# Reading an antibody interface on a death-on-curing family toxin

The target is a type II toxin-antitoxin system death-on-curing family toxin from a Chloroflexota bacterium.

Target sequence: MTPMRRFPSIETVIQVHADLISQFGGVPGIRDAEALESALLRPWVGDYDGIAAEAAALMEGLFHYRPFYDGNKRTATAIGEIFLQGNGYFIAVDDIFDAFYFFVQ

Starting antibody Fv, heavy chain then light chain: VH: EVQLVQSGAEVKKPGESLKISCKGSGYDFTGNEIGWVRQMPGKGLEWMGIIYLSNSETRYSPSFQGQVTISADKSISTAYLQWSSLKASDTAMYYCARALDLLNAFDFWGQGTLVTVSS VL: DIQMTQSPSSLSASVGDRVTITCRASQSIQRWLNWYQQKPGKAPKLLIYAAKYLRSGVPSRFSGSGSGTDFTLTISSLQPEDFATYYCQQDYNNPLTFGQGTKVEVK

Predicted starting complex, target first:
Amino acid sequence: MTPMRRFPSIETVIQVHADLISQFGGVPGIRDAEALESALLRPWVGDYDGIAAEAAALMEGLFHYRPFYDGNKRTATAIGEIFLQGNGYFIAVDDIFDAFYFFVQ
Amino acid sequence: EVQLVQSGAEVKKPGESLKISCKGSGYDFTGNEIGWVRQMPGKGLEWMGIIYLSNSETRYSPSFQGQVTISADKSISTAYLQWSSLKASDTAMYYCARALDLLNAFDFWGQGTLVTVSS
Amino acid sequence: DIQMTQSPSSLSASVGDRVTITCRASQSIQRWLNWYQQKPGKAPKLLIYAAKYLRSGVPSRFSGSGSGTDFTLTISSLQPEDFATYYCQQDYNNPLTFGQGTKVEVK
Repeated sequence: MTPMRRFPSIETVIQVHADLISQFGGVPGIRDAEALESALLRPWVGDYDGIAAEAAALMEGLFHYRPFYDGNKRTATAIGEIFLQGNGYFIAVDDIFDAFYFFVQ
Repeated sequence: EVQLVQSGAEVKKPGESLKISCKGSGYDFTGNEIGWVRQMPGKGLEWMGIIYLSNSETRYSPSFQGQVTISADKSISTAYLQWSSLKASDTAMYYCARALDLLNAFDFWGQGTLVTVSS
Repeated sequence: DIQMTQSPSSLSASVGDRVTITCRASQSIQRWLNWYQQKPGKAPKLLIYAAKYLRSGVPSRFSGSGSGTDFTLTISSLQPEDFATYYCQQDYNNPLTFGQGTKVEVK
């Protein structure tokens, strides 16, 4: 059975980012709204094979496109975790960002 | 601002029907979920169920399956909790709450609706 | 169903105290544990989600930790507004379940 894929909304990503800035510090706000939209579209518009590749694409966009002033790495990590878990996948690695780094190489 | 505004307190007799409401504003209502939580007097929180507003799918706690109906009217951004026949044991505070997307963490809560059922 | 057990059920504390509340799941829920604060006559308020992420607007004296079955909410220096009941809740599997609550009272 092909699973129905749930992707995070822009509202969710902005909210999680705001939470992370509040918790860990940094300059709040969106630096590049187009970069943010592009990051969220990557798993939709790309030819990614499976949820791990989709998660990697999402996290890469949030990290490398720098849609926010600060907190892009923390946001990418949190959103990647939320995406995988929200779609029923078990996270077996200690740091999902390290697994993500493997895909961007 | 995100707000969930619930209908007012209800005083009912056993056997009567009831439908209480939860109106959302300040966010994309259909892009998020609404859960219902019961709190009996002096007791803790109990998850009753959730409606996924994108497709109107519902999930119920086994303790509440068949006891209540969760529904929504997307055109007025309103979710409902409904009983066909109230019991005295239904006396409680009832909260609606918005689930954070992809998670079932309830980040905004309605003010609660007190339902009192007495003979 | 996943049972959530909080300890203690209640505690008495003074302003300035470090307060620790624990929550244990009957099976692994990974990191999918949320914490709420509820004051009398008010709706619950989300403090922490996914075990460790602090909701914006929640003071930094609140923190969460844990994974698997054992989770902790910590208030590093209790303030007068922190006297309340605290609930954990798992969102790993349906049915969603809450702990029984921990009441933090003034000493």

HC and LC mark the binder's heavy and light chains, and residues without a chain label belong to the target. Numbering runs sequentially along each chain.

The site is mostly helical. One stretch runs from Glu11 to Gln23, another from Ala78 to Asn87, with loop residues Arg6 to Ser9 and Phe90 at the edges. It mixes acidic residues (Glu11, Asp19, Glu81), a basic one (Arg6) and greasy ones (Leu20, Ile82). In the starting model, CDR-H3 lies over Arg6 to Pro8 and Ile82, while the light chain covers Asp19, Gln23 and Glu81. Structures and binding effects here are all computational predictions, not measurements.

1. Can the light chain swap a charge and an aromatic ring for other polar groups? The mutant is LC R31Q/LC Y49K. Arg31, in CDR-L1, forms a salt bridge with Glu81; Tyr49, a framework residue beside CDR-L2, hydrogen-bonds to Asp19 and packs against it. Prediction: the mutant ranks far worse, and the starting design remains the best design so far. The model gives no reliable placement, so new contacts cannot be read. One likely factor is that neutral Gln31 cannot replace the salt bridge, though the two substitutions are not separated.

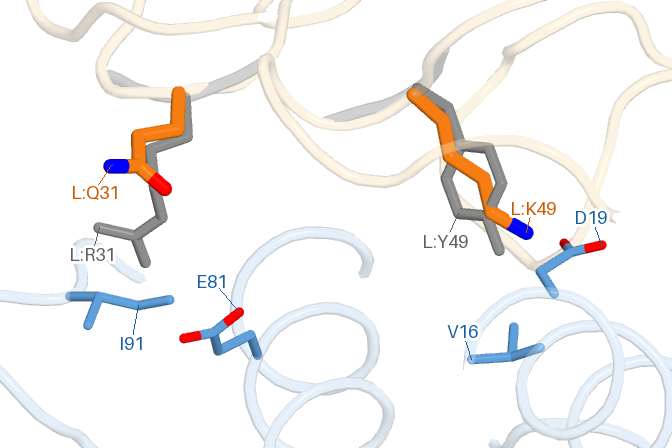
Close-up of LC R31Q/LC Y49K laid onto the earlier design's pose, with the old side chains gray, the new ones orange and target residues Val16, Asp19, Glu81 and Ile91 blue. Each close-up shows one of several predicted models, with close polar atoms joined by dashes; the text goes by what most predictions agree on, which may be fewer bonds.

2. What if three positions trade hydroxyl or acid groups? The mutant is HC Y27F/HC E33Y/LC Y53F. In CDR-H1, Tyr27 only grazes Glu11, while Glu33 forms a salt bridge with Arg6. In CDR-L2, Tyr53 packs on Leu20 and Ala78 and hydrogen-bonds to Glu81. Prediction: the combined effect is negative, so none of the three is kept. Tyr33 still hydrogen-bonds to Arg6, and Phe53 keeps its packing but loses the bond to Glu81. Losing the negative charge opposite Arg6 probably contributes.

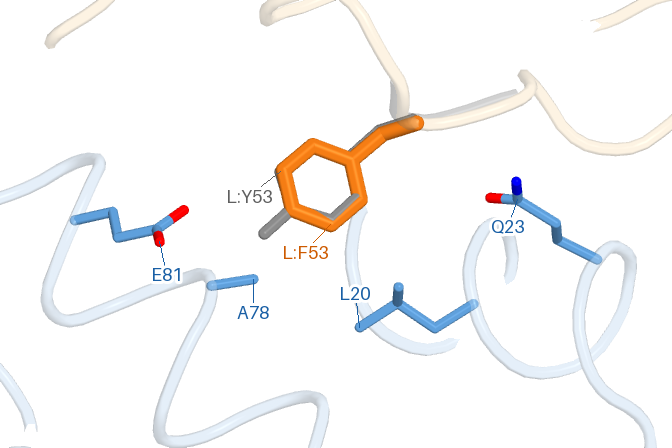
Close-up of LC Y53F with target residues Leu20, Gln23, Ala78 and Glu81.

3. Do amide side chains suit the area around Gln15 and Asp19? The mutant is HC D107N/LC S56Q. Asp107, late in CDR-H3, has no lasting target contact; Ser56, in CDR-L2, hydrogen-bonds to Asp19 through both backbone and side chain and packs on it. Prediction: the pair is predicted to improve binding, and both substitutions are carried forward. Asn107 now hydrogen-bonds to Gln15. Gln56 keeps the backbone bond and packs on Ala18, Asp19 and Ser22, perhaps because its side chain is longer. Credit belongs to the pair.

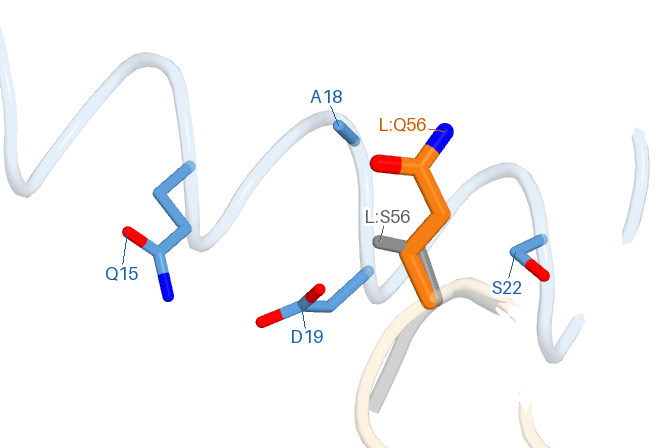
Close-up of LC S56Q with target residues Gln15, Ala18, Asp19 and Ser22.

4. How much does the middle of CDR-H3 depend on its side chains? The mutant is HC D101G/HC L103H. Asp101 hydrogen-bonds to Ser9, including its backbone, and to Thr12; Leu103 packs on Ile82. Prediction: this is computed to be strongly unfavorable, and the best design so far is unchanged. The interface can no longer be modelled dependably. Glycine has no side chain with which to make Asp101's bonds, a plausible part of the loss, but His103 may share the blame.

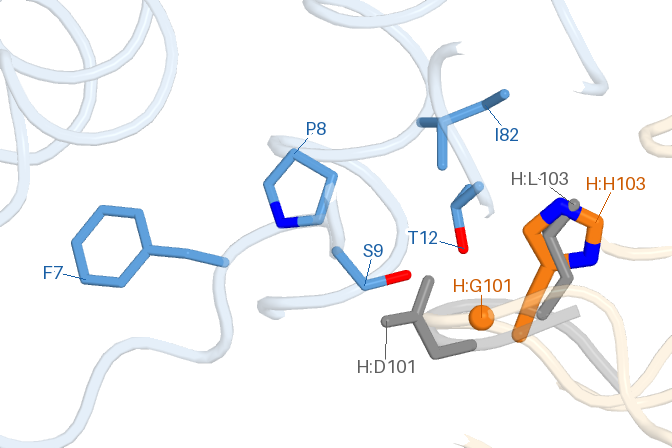
Close-up of HC D101G/HC L103H with target residues Phe7, Pro8, Ser9, Thr12 and Ile82.

5. Would smaller or different polar groups serve at LC 31 and 49? The mutant is LC R31S/LC Y49H. As before, Arg31 pairs with Glu81, and Tyr49 bonds to and packs on Asp19. Prediction: binding is predicted to be greatly impaired, and both original residues stay. No trustworthy new contacts emerge. Serine is short and uncharged, so it likely leaves Glu81 without its partner; the share due to His49 is unknown.

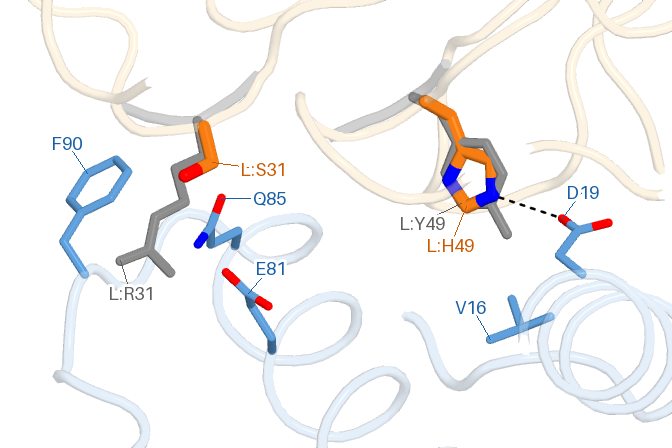
Close-up of LC R31S/LC Y49H with target residues Val16, Asp19, Glu81, Gln85 and Phe90.

6. Does the exact shape of a greasy side chain matter? The mutant is HC L102I/LC L54S. Leu102, in CDR-H3, packs on Arg6, Pro8, Ile82 and Gly86; Leu54, in CDR-L2, packs on Gln23 and hydrogen-bonds to it through its backbone. Prediction: the mutant ranks worse and is set aside. Yet Ile102 and Ser54 keep all of those listed contacts, so the contacts do not explain the drop.

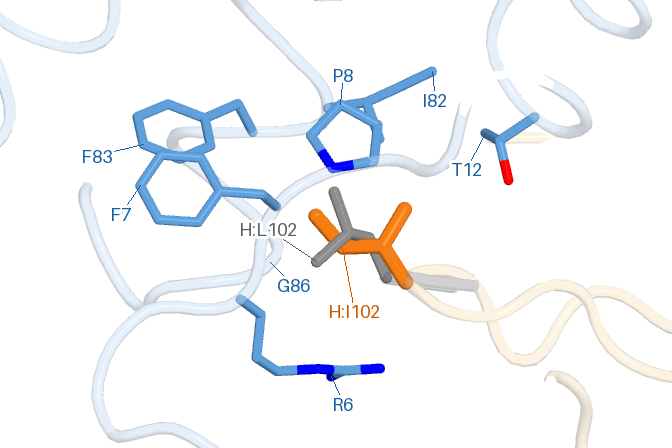
Close-up of HC L102I with target residues Arg6, Phe7, Pro8, Thr12, Ile82, Phe83 and Gly86.

7. Can LC Tyr53 lose its hydroxyl in this improved background? The mutant is HC R59S/LC Y53F. Arg59, in CDR-H2, has no steady target contact; Tyr53 packs on Leu20 and Ala78 and hydrogen-bonds to Glu81. Prediction: the effect is strongly negative, leaving the best design so far as it was. The predicted pose is too uncertain to show what replaces those contacts. Phenylalanine cannot make the bond to Glu81, but with Arg59 also changed, the cause stays open.

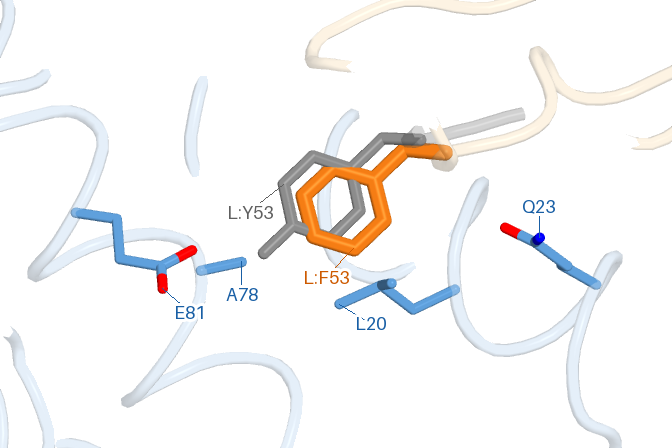
Close-up of LC Y53F with target residues Leu20, Gln23, Ala78 and Glu81.

8. What does an acid do in the greasy part of CDR-H3? The mutant is HC L102E/LC Q30M/LC L54Y. Leu102 packs on Arg6, Pro8, Ile82 and Gly86, Gln30 (CDR-L1) packs on Phe90, and Leu54 packs on Gln23 while its backbone bonds there. Prediction: the trio ranks far worse, and nothing is carried forward. Its contacts cannot be assigned with confidence. A charged Glu102 is probably a poor match for Pro8 and Ile82, although the other two changes were not tested apart from it.

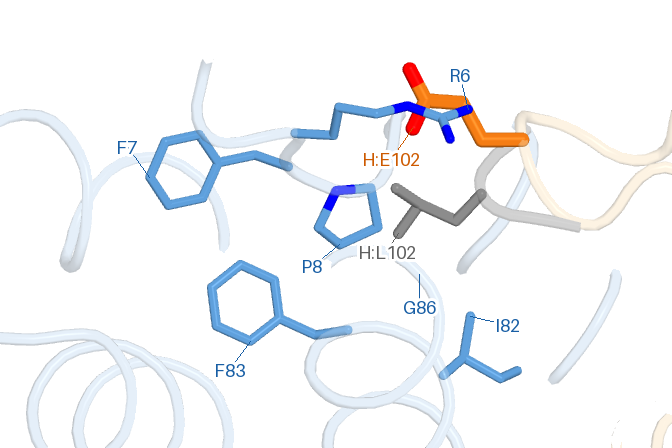
Close-up of HC L102E laid onto the earlier design's pose, with target residues Arg6, Phe7, Pro8, Ile82, Phe83 and Gly86.

9. Is the lysine at LC 52 needed for its charge? The mutant is HC F108L/LC K52L. Phe108, in CDR-H3, only grazes Gln15; Lys52, in CDR-L2, hydrogen-bonds to Gln23 through its backbone. Prediction: the effect is close to neutral, and neither substitution is kept. Leu52 retains the backbone bond, while Leu108 has no lasting contact. Elsewhere, LC Tyr53 loses its bond to Glu81, but LC Asp91 and Tyr92 gain backbone bonds to Gln85. These gains and losses may roughly cancel.

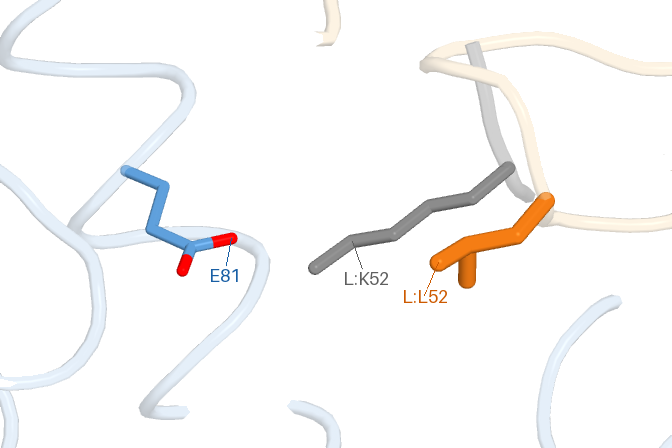
Close-up of LC K52L with target residue Glu81.

10. And if LC 52 becomes a small polar residue? The mutant is the single substitution LC K52N. Lys52 again contributes only its backbone bond to Gln23. Prediction: the change is computed to be favorable, and Asn52 joins the best design so far. The backbone bond persists. New contacts appear elsewhere: HC Asp101's backbone bonds to Thr12, LC Trp32 packs on Ile82, and LC Asp91's backbone bonds to Gln85. Asn52's side chain makes no listed contact, so why these arise is unclear.

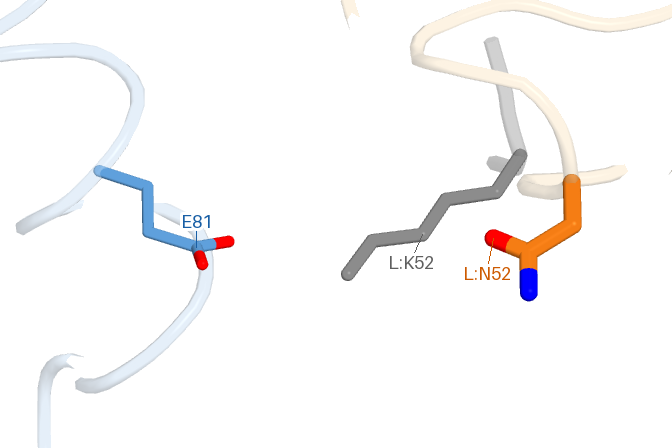
Close-up of LC K52N with target residue Glu81.

11. What is the hydroxyl of LC Tyr49 worth? The mutant is LC Y49F alone. Tyr49 now packs on Val16 and Asp19 and hydrogen-bonds to Asp19. Prediction: removing that one group is predicted to impair binding severely, so Tyr49 stays. Phe49 still packs on Asp19 but loses the hydrogen bond and the Val16 contact, and HC Asp101 loses its backbone bond to Thr12. The likely reason is that phenylalanine has no polar group to offer Asp19.

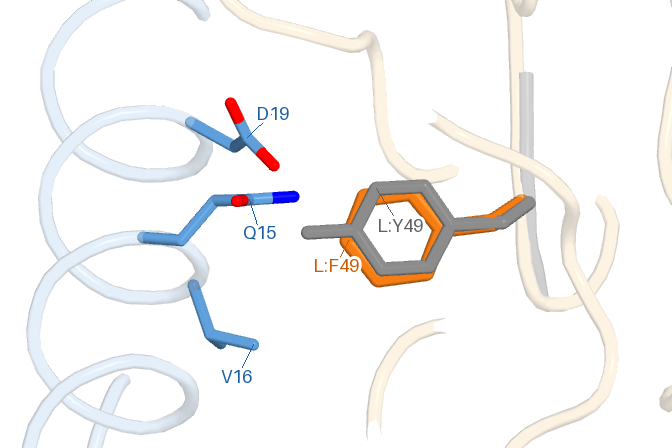
Close-up of LC Y49F with target residues Gln15, Val16 and Asp19.

12. Can three light-chain positions be reshaped together? The mutant is LC Y53W/LC L54N/LC Y92H. Tyr53 packs on Leu20 and Ala78, Leu54 packs on Gln23 and bonds to it through its backbone, and Tyr92, in CDR-L3, bonds to Gln85 through its backbone. Prediction: the mutant ranks better, and all three substitutions are carried forward. Trp53 also reaches Ile82, while Asn54 and His92 add side-chain hydrogen bonds to Gln23 and Gln85. A larger aromatic ring and two polar side chains plausibly help, but their shares are unknown.

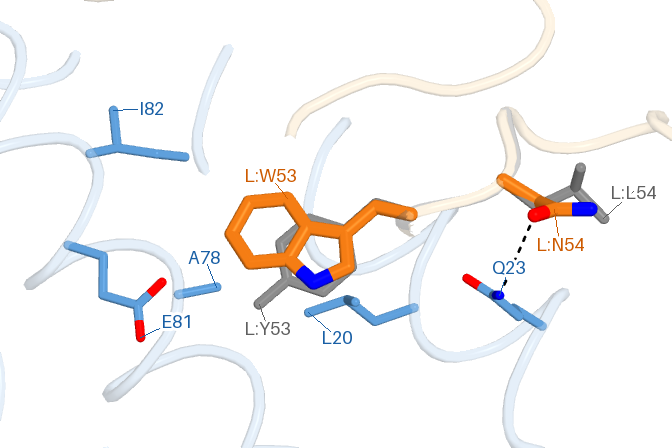
Close-up of LC Y53W/LC L54N with target residues Leu20, Gln23, Ala78, Glu81 and Ile82.

13. Does bulk in CDR-H3 combine well with changes at LC 49 and 54? The mutant is HC L100W/LC Y49F/LC N54R. Leu100 packs on Gln15, Tyr49 bonds to Asp19 and packs on it and Val16, and Asn54 bonds to Gln23 through backbone and side chain. Prediction: the trio is computed to be unfavorable, and the best design so far stands. Trp100 gains a hydrogen bond to Gln15, but Phe49 loses its bond to Asp19 and Arg54 its side-chain bond to Gln23. The loss at 49 probably weighs here, as it did when tested alone.

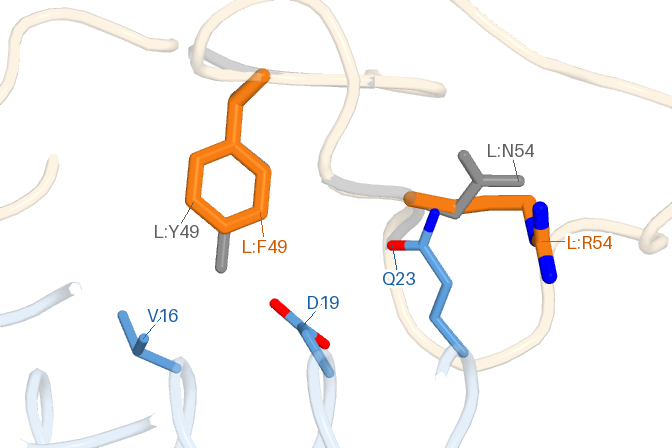
Close-up of LC N54R/LC Y49F with target residues Val16, Asp19 and Gln23.

14. Will the heavy chain accept a proline in CDR-H3? The mutant is HC Y27F/HC Y52L/HC L103P. Tyr27 grazes Glu11, Tyr52 (CDR-H2) grazes Arg6, and Leu103 packs on Ile82. Prediction: the mutant ranks far worse and is dropped. Phe27, Leu52 and Pro103 keep those same contacts, and HC Asp101 even gains a backbone bond to Arg6. However, HC Arg59 now sits near Arg6, and repulsion between the two positive charges may account for part of the drop.

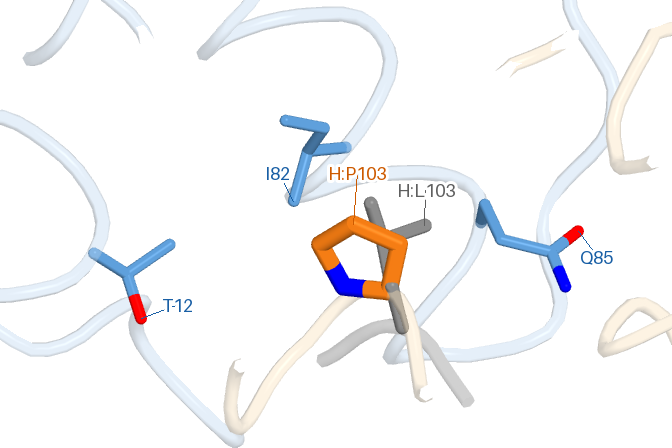
Close-up of HC L103P with target residues Thr12, Ile82 and Gln85.

15. What if both chains give up greasy or aromatic bulk? The mutant is HC L102S/LC W53Y/LC D91L. Leu102 packs on Arg6, Phe7, Pro8, Ile82 and Gly86, Trp53 packs on Leu20, Ala78 and Ile82, and Asp91 (CDR-L3) bonds to Gln85 through its backbone. Prediction: the effect is strongly negative, and all three original residues remain. No dependable contacts can be described. Small, polar Ser102 probably cannot fill Leu102's greasy role, but the three effects are not separated.

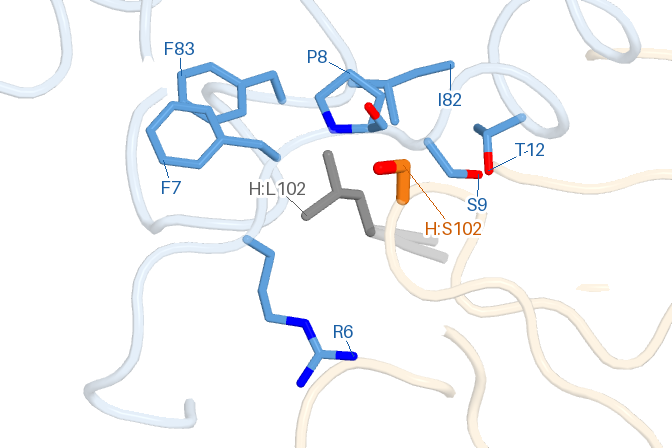
Close-up of HC L102S with target residues Arg6, Phe7, Pro8, Ser9, Thr12, Ile82 and Phe83.

The overall best is therefore the mutant from question 12. It carries HC D107N and LC K52N/Y53W/L54N/S56Q/Y92H, and is predicted to bind far better than the starting design.

Final design, heavy chain then light chain: VH: EVQLVQSGAEVKKPGESLKISCKGSGYDFTGNEIGWVRQMPGKGLEWMGIIYLSNSETRYSPSFQGQVTISADKSISTAYLQWSSLKASDTAMYYCARALDLLNAFNFWGQGTLVTVSS VL: DIQMTQSPSSLSASVGDRVTITCRASQSIQRWLNWYQQKPGKAPKLLIYAANWNRQGVPSRFSGSGSGTDFTLTISSLQPEDFATYYCQQDHNNPLTFGQGTKVEVK

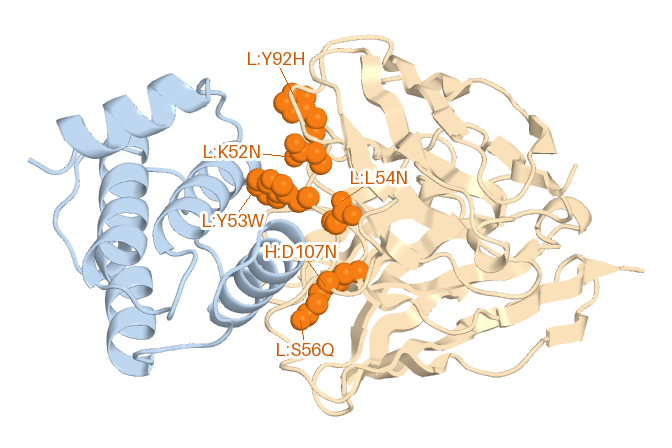
The whole final complex, with the target pale blue, the binder pale orange and the side chains that differ from the start shown as orange spheres.

What does this target want from a binder? The clearest answer is at LC 49, where the predictions favor tyrosine: losing only its hydroxyl is costly, and Lys and His also fare badly in combinations. Asp19 seems to need that polar partner.

In CDR-H3, the predictions favor leucine at 102, against Arg6, Pro8 and Ile82. Ile, Glu and Ser all rank worse there, though always alongside other changes. Keeping Asp101 near Ser9 and Thr12, and Leu103 on Ile82, is the safer choice on similarly shared evidence. Charge pairing also looks worth preserving, with HC Glu33 facing Arg6 and LC Arg31 facing Glu81, but neither was tested alone.

CDR-L2 has more room for change. Asn52 is favored on its own, whereas Leu52, tested with another change, is roughly neutral. A broad aromatic residue at 53, a small polar one at 54 and glutamine at 56 appear in favored combinations, as does histidine at 92 in CDR-L3. What the predictions advise against is removing the Tyr49 hydroxyl and, less certainly, putting charged or small polar residues at HC 102. Intact contacts are no guarantee either: some mutants keep nearly all of theirs and still rank worse.